Scientist: The target is the Hpt domain-containing protein from Mariprofundus sp. NF: MREGVVAGMDSGLTTSALLDDEKLASLFTMIRAPGKREQLICAFESSGSEHVEKLKLAVAQNDREAFFKRLHSLKGSAGTMALCGLVAICSLREDDEHPLTVSQMSTCAKVVEEVYQHSCSLLRDYQKSSVL

The starting antibody Fv, with heavy (HC) and light (LC) chains each numbered sequentially, is: VH: EVQLQESGPSLVKPSQTLSLTCSVTGDSITSGGWSWIRKFPGNKLEYMGYISSKGNTYYHPSLKSRISITRDTSKNQHYLQLSSVTTEDTATYYCANGALDYWGEGTLVTVSA VL: DIVLTQSPATLSVTPGDSVSLSCRASQSYNQFLHWYQQKSHESPRLLIKYVLVPLSGIPSRFSGSGSGTDFTLSINSVETEDFGMYFCQQITKNGVTFGGGTKLEIK

Folding the sequences together gives this model.
């Protein structure tokens, strides 16, 4: 049994789906100060956590305007950090003929939270690997 | 635009090793991970394995003893080897990126005496 | 490991009908469930990511729903180009699991 593979298969596939390694590497190459990279990750974590909480609140209140406003805000933050999976889920839209149901909004919030948590973990793993 | 193309033999005898090549254009194979998938007669899809952007491999448990995925970054290619094949390995073989949103055209491999 | 069971195995419809394709997971794991279409002699095409997010260019008649263990792909007013195989897929600890597929065919 390969001990390193048992724990890593899910996270290897998740990394490929959620984080654009090349884009993140380009960002960190342009930002050379060690403390600045940490500040960017912390800022994303702080603002992203707030967006996720307010997204869940918008679902609980059936507030569609707030719901899509929070998706849009999180999409922008995720794009800056090369989090392509989070960008994809936050690009969810509706139209007048096919509005999202309350159940679909609730599912979207659950998926956003799950992808956000994985994305934060991936950013921290990338930071640790770069220092080494 | 990323494009993938499988190549290799269309006929392999039982007990031999199946060897396939995936050629990637439009992106570097070090920018992400790459997968192999096969579709059996009867339309069942099976995920075979994955090679990460850093070269680490992950294999489906049912194939672990027989499968090898490797790459050559200078040729921008990755490779599948499946040893000790039987007629049950007859399938269309696809390469794809890690997110499974870019797929090759697929190549039919028949395992027959 | 997780098994994805798709039903029905075959669905025969007339263009213009609206249909729902079912995918059931043997246990709840994550919401990284995706839907693929595969037409004859073509490669699989990713339609829907993360239960409900369509890829760019996917017609609005396709939508996804569900959570936990029960997931649905809906096609509102089936068109002739929609006939083919449909697969659900979930990312698991052992890699990727595909459902057995539903064949959508003309009645």
């Amino acid at each position: 049994m390969r001990e390193g593979v048992v724990a890593g298969m899910d996270s290897g596939l998740t990394t490929s789906a959620l984080l654009d390694d090349e884009k993140l590497a380009s960002l960190f190459t342009m930002i050379r100060a060690p403390g600045k990279r940490e500040q960017l990750i912390c800022a994303f974590e702080s603002s992203g956590s707030e967006h996720v909480e307010k997204l869940k609140l918008a679902v609980a209140q059936n507030d569609r305007e707030a719901f899509f406003k929070r998706l849009h805000s999180l999409k922008g933050s995720a794009g800056t950090m090369a989090l392509c999976g989070l960008v994809a889920i936050c690009s969810l839209r509706e139209d007048d003929e096919h509005p999202l149901t309350v159940s679909q909004m609730s599912t979207c919030a659950k998926v956003v939270e799950e992808v956000y948590q994985h994305s934060c973990s991936l950013l921290r793993d990338y930071q640790k690997s770069s220092v080494l | 635009e990323v494009q993938l193309q499988e190549s290799g033999p269309s006929l392999v005898k039982p007990s031999q090793t199946l060897s396939l090549t995936c050629s990637v254009t439009g992106d570097s194979i070090t920018s992400g991970g790459w997968s192999w998938i096969r579709k059996f007669p009867g339309n069942k899809l099976e995920y075979m394995g994955y090679i990460s952007s850093k070269g680490n491999t992950y294999y489906h448990p049912s194939l672990k003893s027989r499968i090898s995925i490797t790459r050559d970054t200078s040729k921008n290619q990755h490779y599948l080897q499946l040893s000790s094949v039987t007629t049950e390995d007859t399938a269309t073989y696809y390469c794809a990126n890690g997110a499974l949103d870019y797929w090759g055209e697929g190549t039919l491999v028949t395992v027959s005496a | 490991d997780i098994v994805l069971t798709q039903s029905p195995a075959t669905l025969s419809v007339t263009p213009g009908d609206s249909v729902s394709l079912s995918c059931r997971a043997s246990q709840s794991y994550n919401q990284f469930l995706h839907w693929y279409q595969q037409k004859s002699h073509e490669s699989p095409r990713l339609l829907i990511k993360y239960v409900l997010v369509p890829l760019s260019g996917i017609p609005s008649r396709f939508s996804g729903s569900g959570s936990g263990t029960d997931f649905t792909l809906s096609i509102n007013s089936v068109e002739t180009e929609d006939f083919g195989m449909y697969f659900c897929q979930q990312i698991t600890k052992n890699g990727v699991t595909f459902g057995g597929g539903t064949k959508l065919e003309i009645k």

Colleague: All structures and binding effects here are computed, not measured.

Scientist: The first step puts leucine in place of LC Tyr50, which rests on the target's Val111 and Val115, and lysine in place of LC Gly95, which grazes its Met9 and Leu13. Would binding be weaker or stronger?

Colleague: Weaker, the prediction says. The pose shifts, LC Leu50 meets the target's Gly85 instead, and LC Lys95 finds no steady partner. Losing the ring's broad nonpolar surface may contribute.

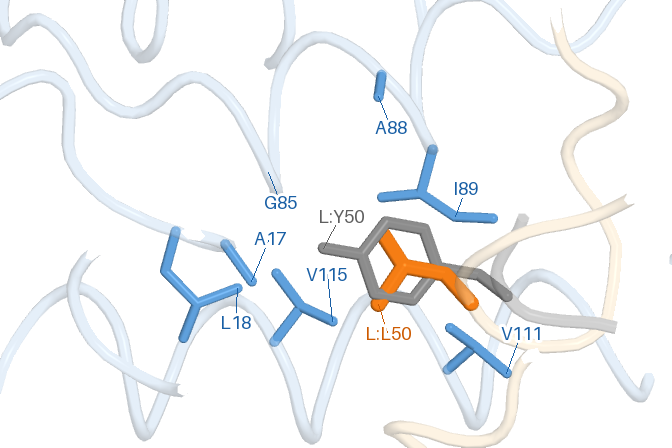
Leucine in place of LC Tyr50 near the target's Gly85, Val111 and Val115, with the old side chain gray, the new orange and target residues blue. Each close-up shows one of several predicted models, with close polar atoms joined by dashes; only those that persist from model to model count as bonds in the text.

Scientist: Do proline in place of that same LC Tyr50 and leucine in place of LC Gly95 bring stronger binding?

Colleague: No, predicted binding weakens sharply, and no reliable pose emerges. Proline may distort the loop, or leucine may crowd the space glycine leaves.

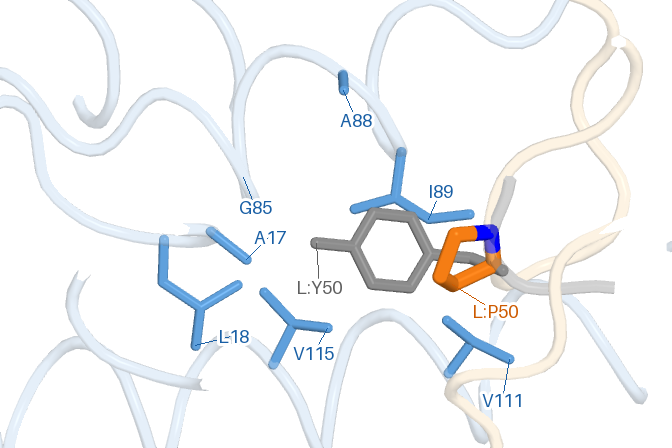
Proline in place of LC Tyr50, laid onto the earlier pose near the target's Val111 and Val115.

Scientist: Take arginine in place of HC Ser53, which hydrogen-bonds to the target's Asp21, and leucine in place of HC Gly98, which brushes its Leu13 and Ser16. Stronger or weaker?

Colleague: Stronger, as modelled, so this becomes the parent sequence. In a shifted pose, HC Arg53 forms salt bridges with Asp21 and Glu22, while HC Leu98 nestles against Leu13 and Ser16. Charge pairing and fuller packing could both help.

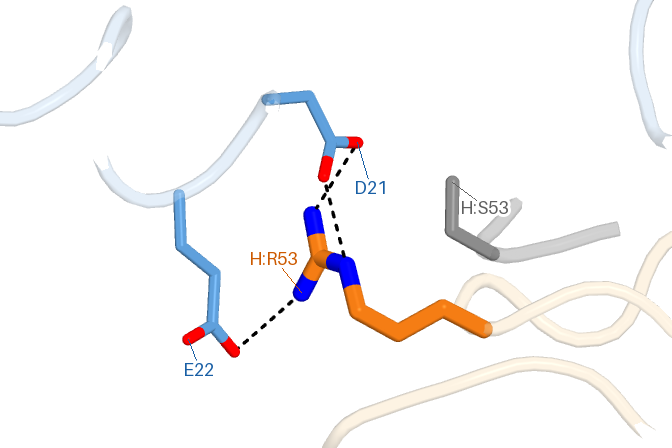
Arginine in place of HC Ser53, beside the target's Asp21 and Glu22.

Scientist: Next come asparagine in place of LC Gln31, now just skimming the target's Glu114, and leucine in place of LC Ile91, which contacts its Leu13. Does the antibody bind more or less avidly?

Colleague: More avidly, the predictions suggest, and both changes carry forward. LC Asn31 lies against Val111 and hydrogen-bonds to Glu114 through backbone and side chain, while LC Leu91 keeps the Leu13 contact. The shorter amide may fit better, though its share is uncertain.

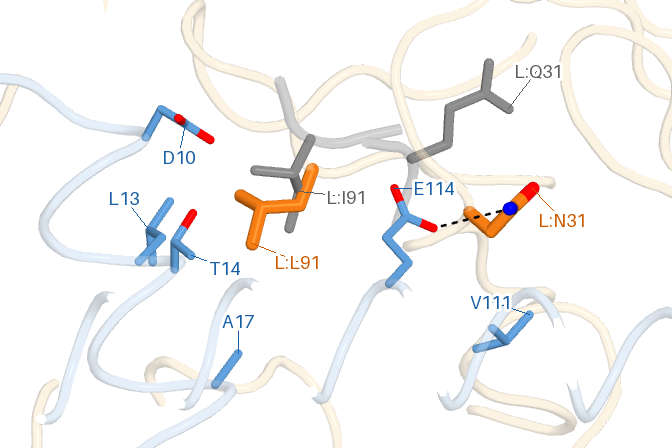
Asparagine in place of LC Gln31 and leucine in place of LC Ile91, near the target's Leu13, Val111 and Glu114.

Scientist: Consider serine in place of HC Arg53, now paired with the target's Asp21, and glutamine in place of LC Asn31, with those Val111 and Glu114 contacts. Does that improve or worsen binding?

Colleague: It worsens predicted binding. The pose moves, HC Ser53 only grazes Glu22, and LC Gln31 turns to Val115 and His118. The lost salt bridge and Glu114 bonds are plausible causes.

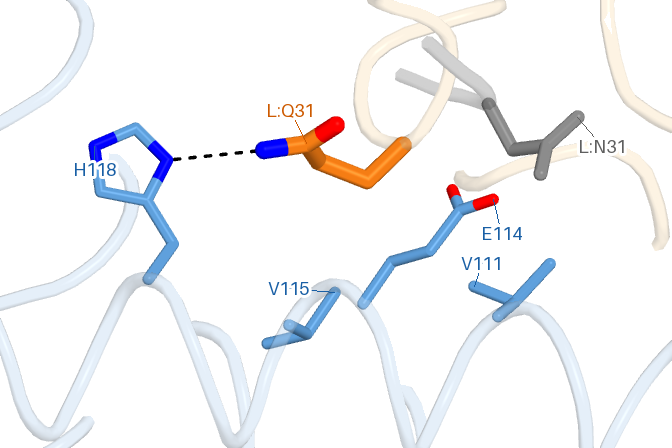
Glutamine in place of LC Asn31, near the target's Val111, Glu114, Val115 and His118.

Scientist: Say what happens with glutamate in place of HC Tyr50, which sits on the target's Leu13, and serine in place of LC Val51, which touches its Thr107.

Colleague: The modelled interaction loosens greatly, with no dependable pose. Both changes make packing residues more polar, and a charge beside Leu13 may be particularly costly.

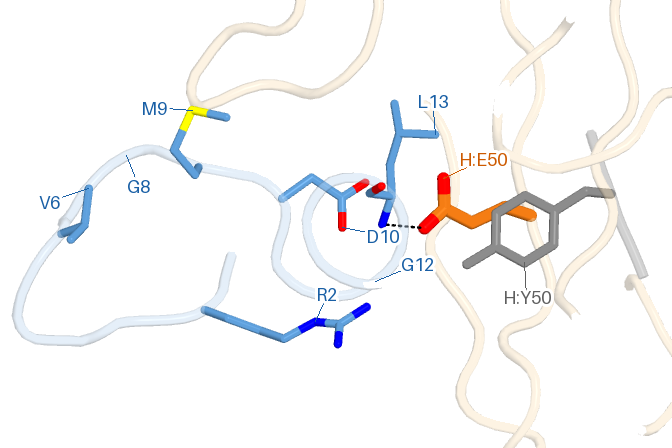
Glutamate in place of HC Tyr50, near the target's Gly12 and Leu13.

Scientist: What about phenylalanine in place of that HC Tyr50, with asparagine in place of HC Tyr58, which covers the target's Gly8 and Met9? Weaker or stronger?

Colleague: Probably neither; the predictions are roughly equal, and the parent sequence stays. HC Phe50 still meets Leu13, while HC Asn58 has no lasting contact. The hydroxyl at HC 50 and the ring at HC 58 seem dispensable.

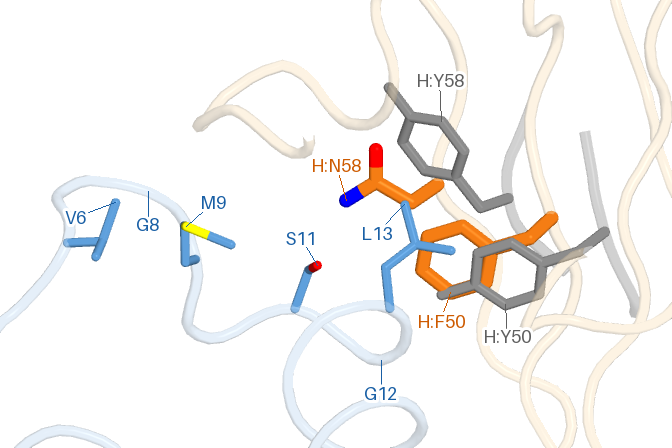
Phenylalanine in place of HC Tyr50 and asparagine in place of HC Tyr58, near the target's Gly8, Met9 and Leu13.

Scientist: Now take serine in place of HC Arg53, the partner of the target's Asp21, and glycine in place of HC Leu98, which presses on its Leu13 and Ser16. Does stronger binding result?

Colleague: No, computed binding weakens. The pose shifts, and both small residues hardly reach those partners. This supports the arginine and leucine as a pair, without separating their contributions.

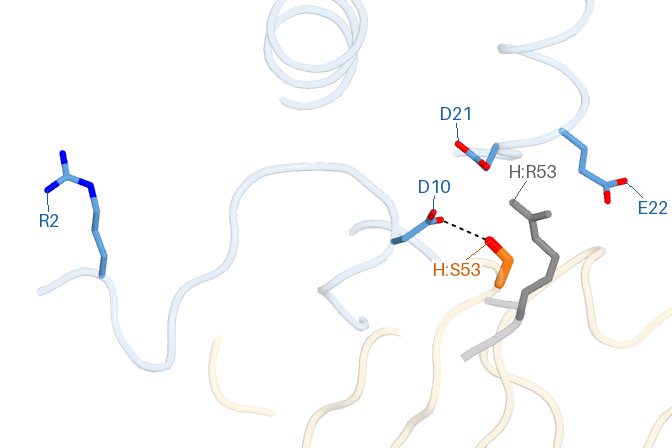
Serine in place of HC Arg53, near the target's Asp21 and Glu22.

Scientist: This step has leucine in place of HC Tyr50, on the target's Leu13, and lysine in place of LC Phe32, which spans its Leu18, Glu114, Val115 and His118. Stronger or weaker?

Colleague: Much weaker, by prediction. HC Leu50 retains Leu13, but LC Lys32 merely brushes Thr14, Leu18 and His118. A flexible, charged chain probably cannot replace the ring on this partly nonpolar patch.

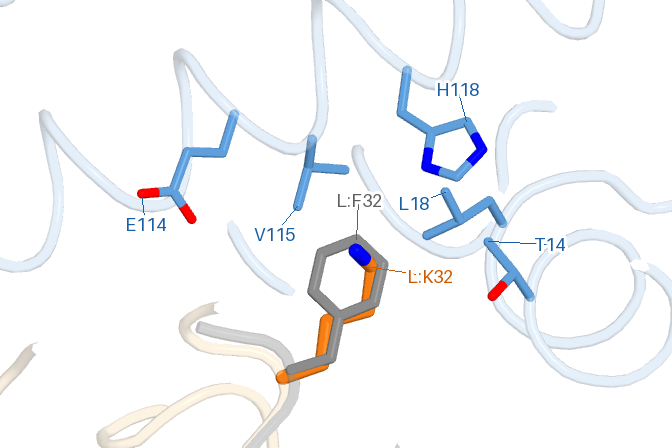
Lysine in place of LC Phe32, near the target's Leu18, Glu114, Val115 and His118.

Scientist: Neither HC Ala99 nor LC Leu55 steadily touches the target. With valine in place of HC Ala99 and glutamate in place of LC Leu55, is binding more or less avid?

Colleague: More avid, as computed, making this the parent sequence. HC Val99 reaches the target's Ser16 and Ala17, perhaps filling a gap, while LC Glu55 still lacks a partner. HC Ser52, Lys54 and Asn56 also engage the target's Asp10, so the gain may be partly indirect.

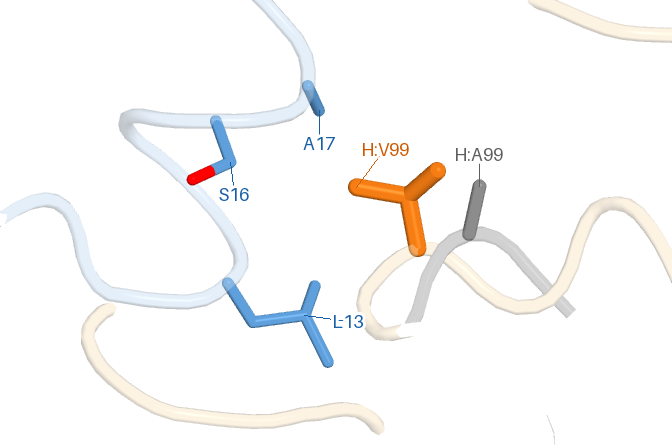
Valine in place of HC Ala99, beside the target's Ser16 and Ala17.

Scientist: LC Tyr50 now hydrogen-bonds to the target's Ala17 backbone and contacts Leu18, Gly85, Ala88, Val111 and Val115. LC Leu52 lies against its Leu92, Gln104, Thr107 and Cys108. Do isoleucine in place of LC Tyr50 and tryptophan in place of LC Leu52 improve or worsen binding?

Colleague: They worsen predicted binding severely, leaving no trustworthy pose. Isoleucine lacks tyrosine's reach and hydroxyl, and tryptophan may be too bulky.

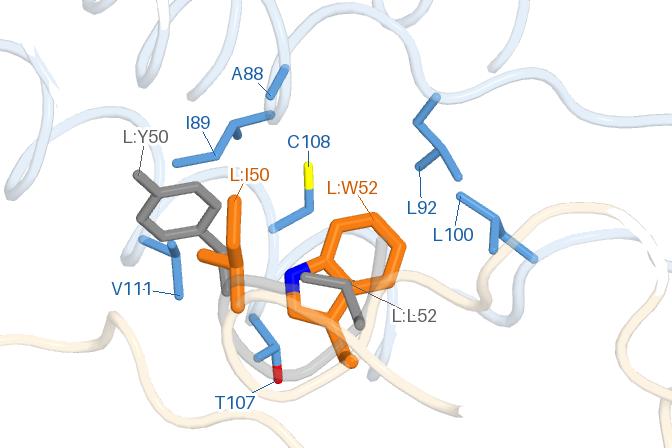
Isoleucine in place of LC Tyr50 and tryptophan in place of LC Leu52, near the target's Ala88, Leu92, Cys108 and Val111.

Scientist: Say what follows from asparagine in place of HC Ser52, hydrogen-bonded to the target's Asp10, and leucine in place of HC Val99, against its Ser16 and Ala17.

Colleague: Nothing notable; the predicted interaction holds, as does the parent sequence. HC Asn52 just grazes Ser11 and the heavy chain's Asp10 contacts disappear. HC Leu99 meets Leu13 and Ala17, and LC Lys93 gains a backbone hydrogen bond with Leu13, so gains may offset losses.

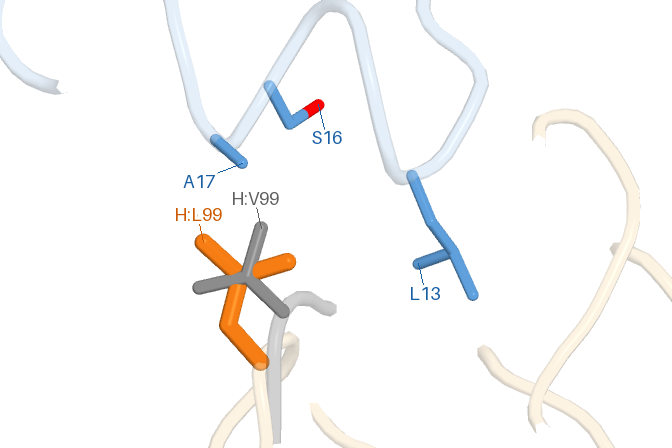
Leucine in place of HC Val99, near the target's Leu13, Ser16 and Ala17.

Scientist: Take asparagine in place of LC Leu52, in its site around the target's Leu92 and Cys108, and alanine in place of LC Pro54, which skims Leu92. Would that bind weaker or stronger?

Colleague: Far weaker, the prediction says. LC Asn52 hydrogen-bonds to the Gln104 backbone and keeps Thr107 but loses Leu92 and Cys108, while LC Ala54 has no steady contact. The new bond probably cannot repay the lost nonpolar packing, and removing proline may loosen the loop.

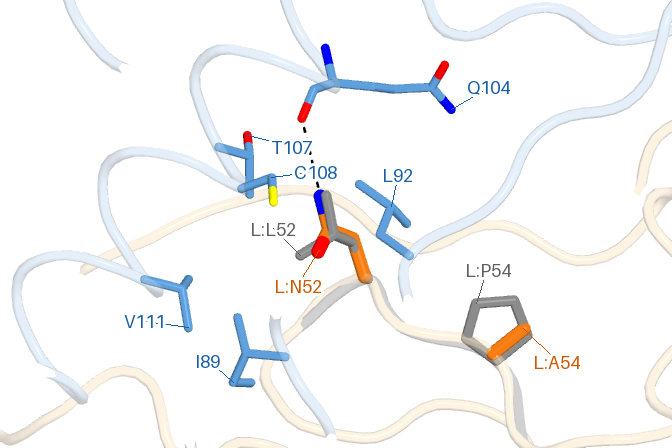
Asparagine in place of LC Leu52 and alanine in place of LC Pro54, near the target's Leu92, Gln104, Thr107 and Cys108.

Scientist: HC Ser35 grazes the target's Leu13, and LC Asn30 its Glu114. Do isoleucine in place of HC Ser35 and arginine in place of LC Asn30 bring stronger binding?

Colleague: No, modelled binding weakens. HC Ile35 still hardly reaches Leu13. LC Arg30 forms a salt bridge with Asp10 and a hydrogen bond with His118, but HC Ser52, Lys54 and Asn56 let go of Asp10. The arginine may be competing for that partner.

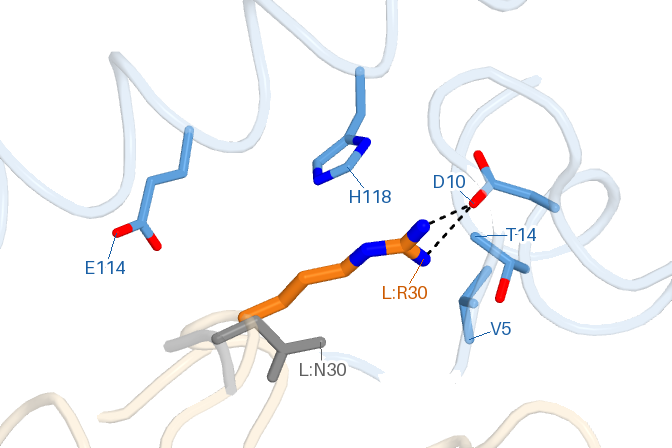
Arginine in place of LC Asn30, near the target's Asp10, Glu114 and His118.

Scientist: Which design comes out best overall?

Colleague: The parent sequence carrying HC Arg53, Leu98 and Val99 with LC Asn31, Glu55 and Leu91. It is predicted to bind far better than the start, with a confidently modelled interface: VH: EVQLQESGPSLVKPSQTLSLTCSVTGDSITSGGWSWIRKFPGNKLEYMGYISRKGNTYYHPSLKSRISITRDTSKNQHYLQLSSVTTEDTATYYCANLVLDYWGEGTLVTVSA VL: DIVLTQSPATLSVTPGDSVSLSCRASQSYNNFLHWYQQKSHESPRLLIKYVLVPESGIPSRFSGSGSGTDFTLSINSVETEDFGMYFCQQLTKNGVTFGGGTKLEIK

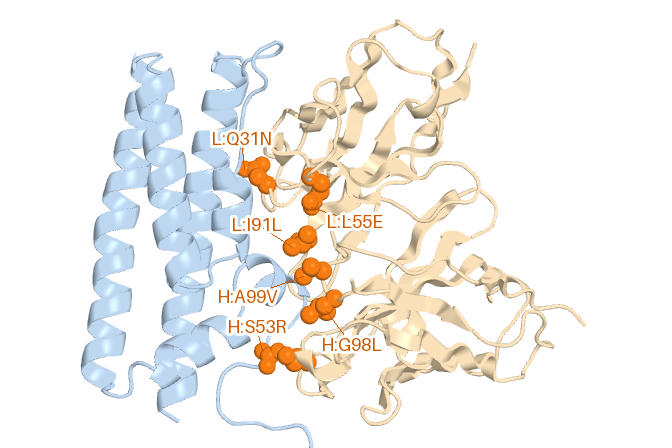
The final complex, with the target pale blue, the binder pale orange and side chains that differ from the start as orange spheres.

Scientist: So what does this target want from a binder?

Colleague: The predictions favor nonpolar packing flanked by well-placed polar partners, although paired changes leave individual credit uncertain. On the light chain, they favor Tyr50 and Phe32 over the target's Leu18 and Val115 region, Leu52 against its Leu92 and Cys108, and Asn31 at its Glu114. Around the target's Leu13, Ser16 and Ala17, they favor an aromatic ring at HC 50, leucines at HC 98 and LC 91, and valine or leucine at HC 99. HC Arg53 suits the acidic Asp21 and Glu22.

They argue against replacing LC Tyr50, putting a charge at HC 50 or LC 32, making LC 52 polar or much bulkier, and adding a salt bridge at the expense of existing contacts.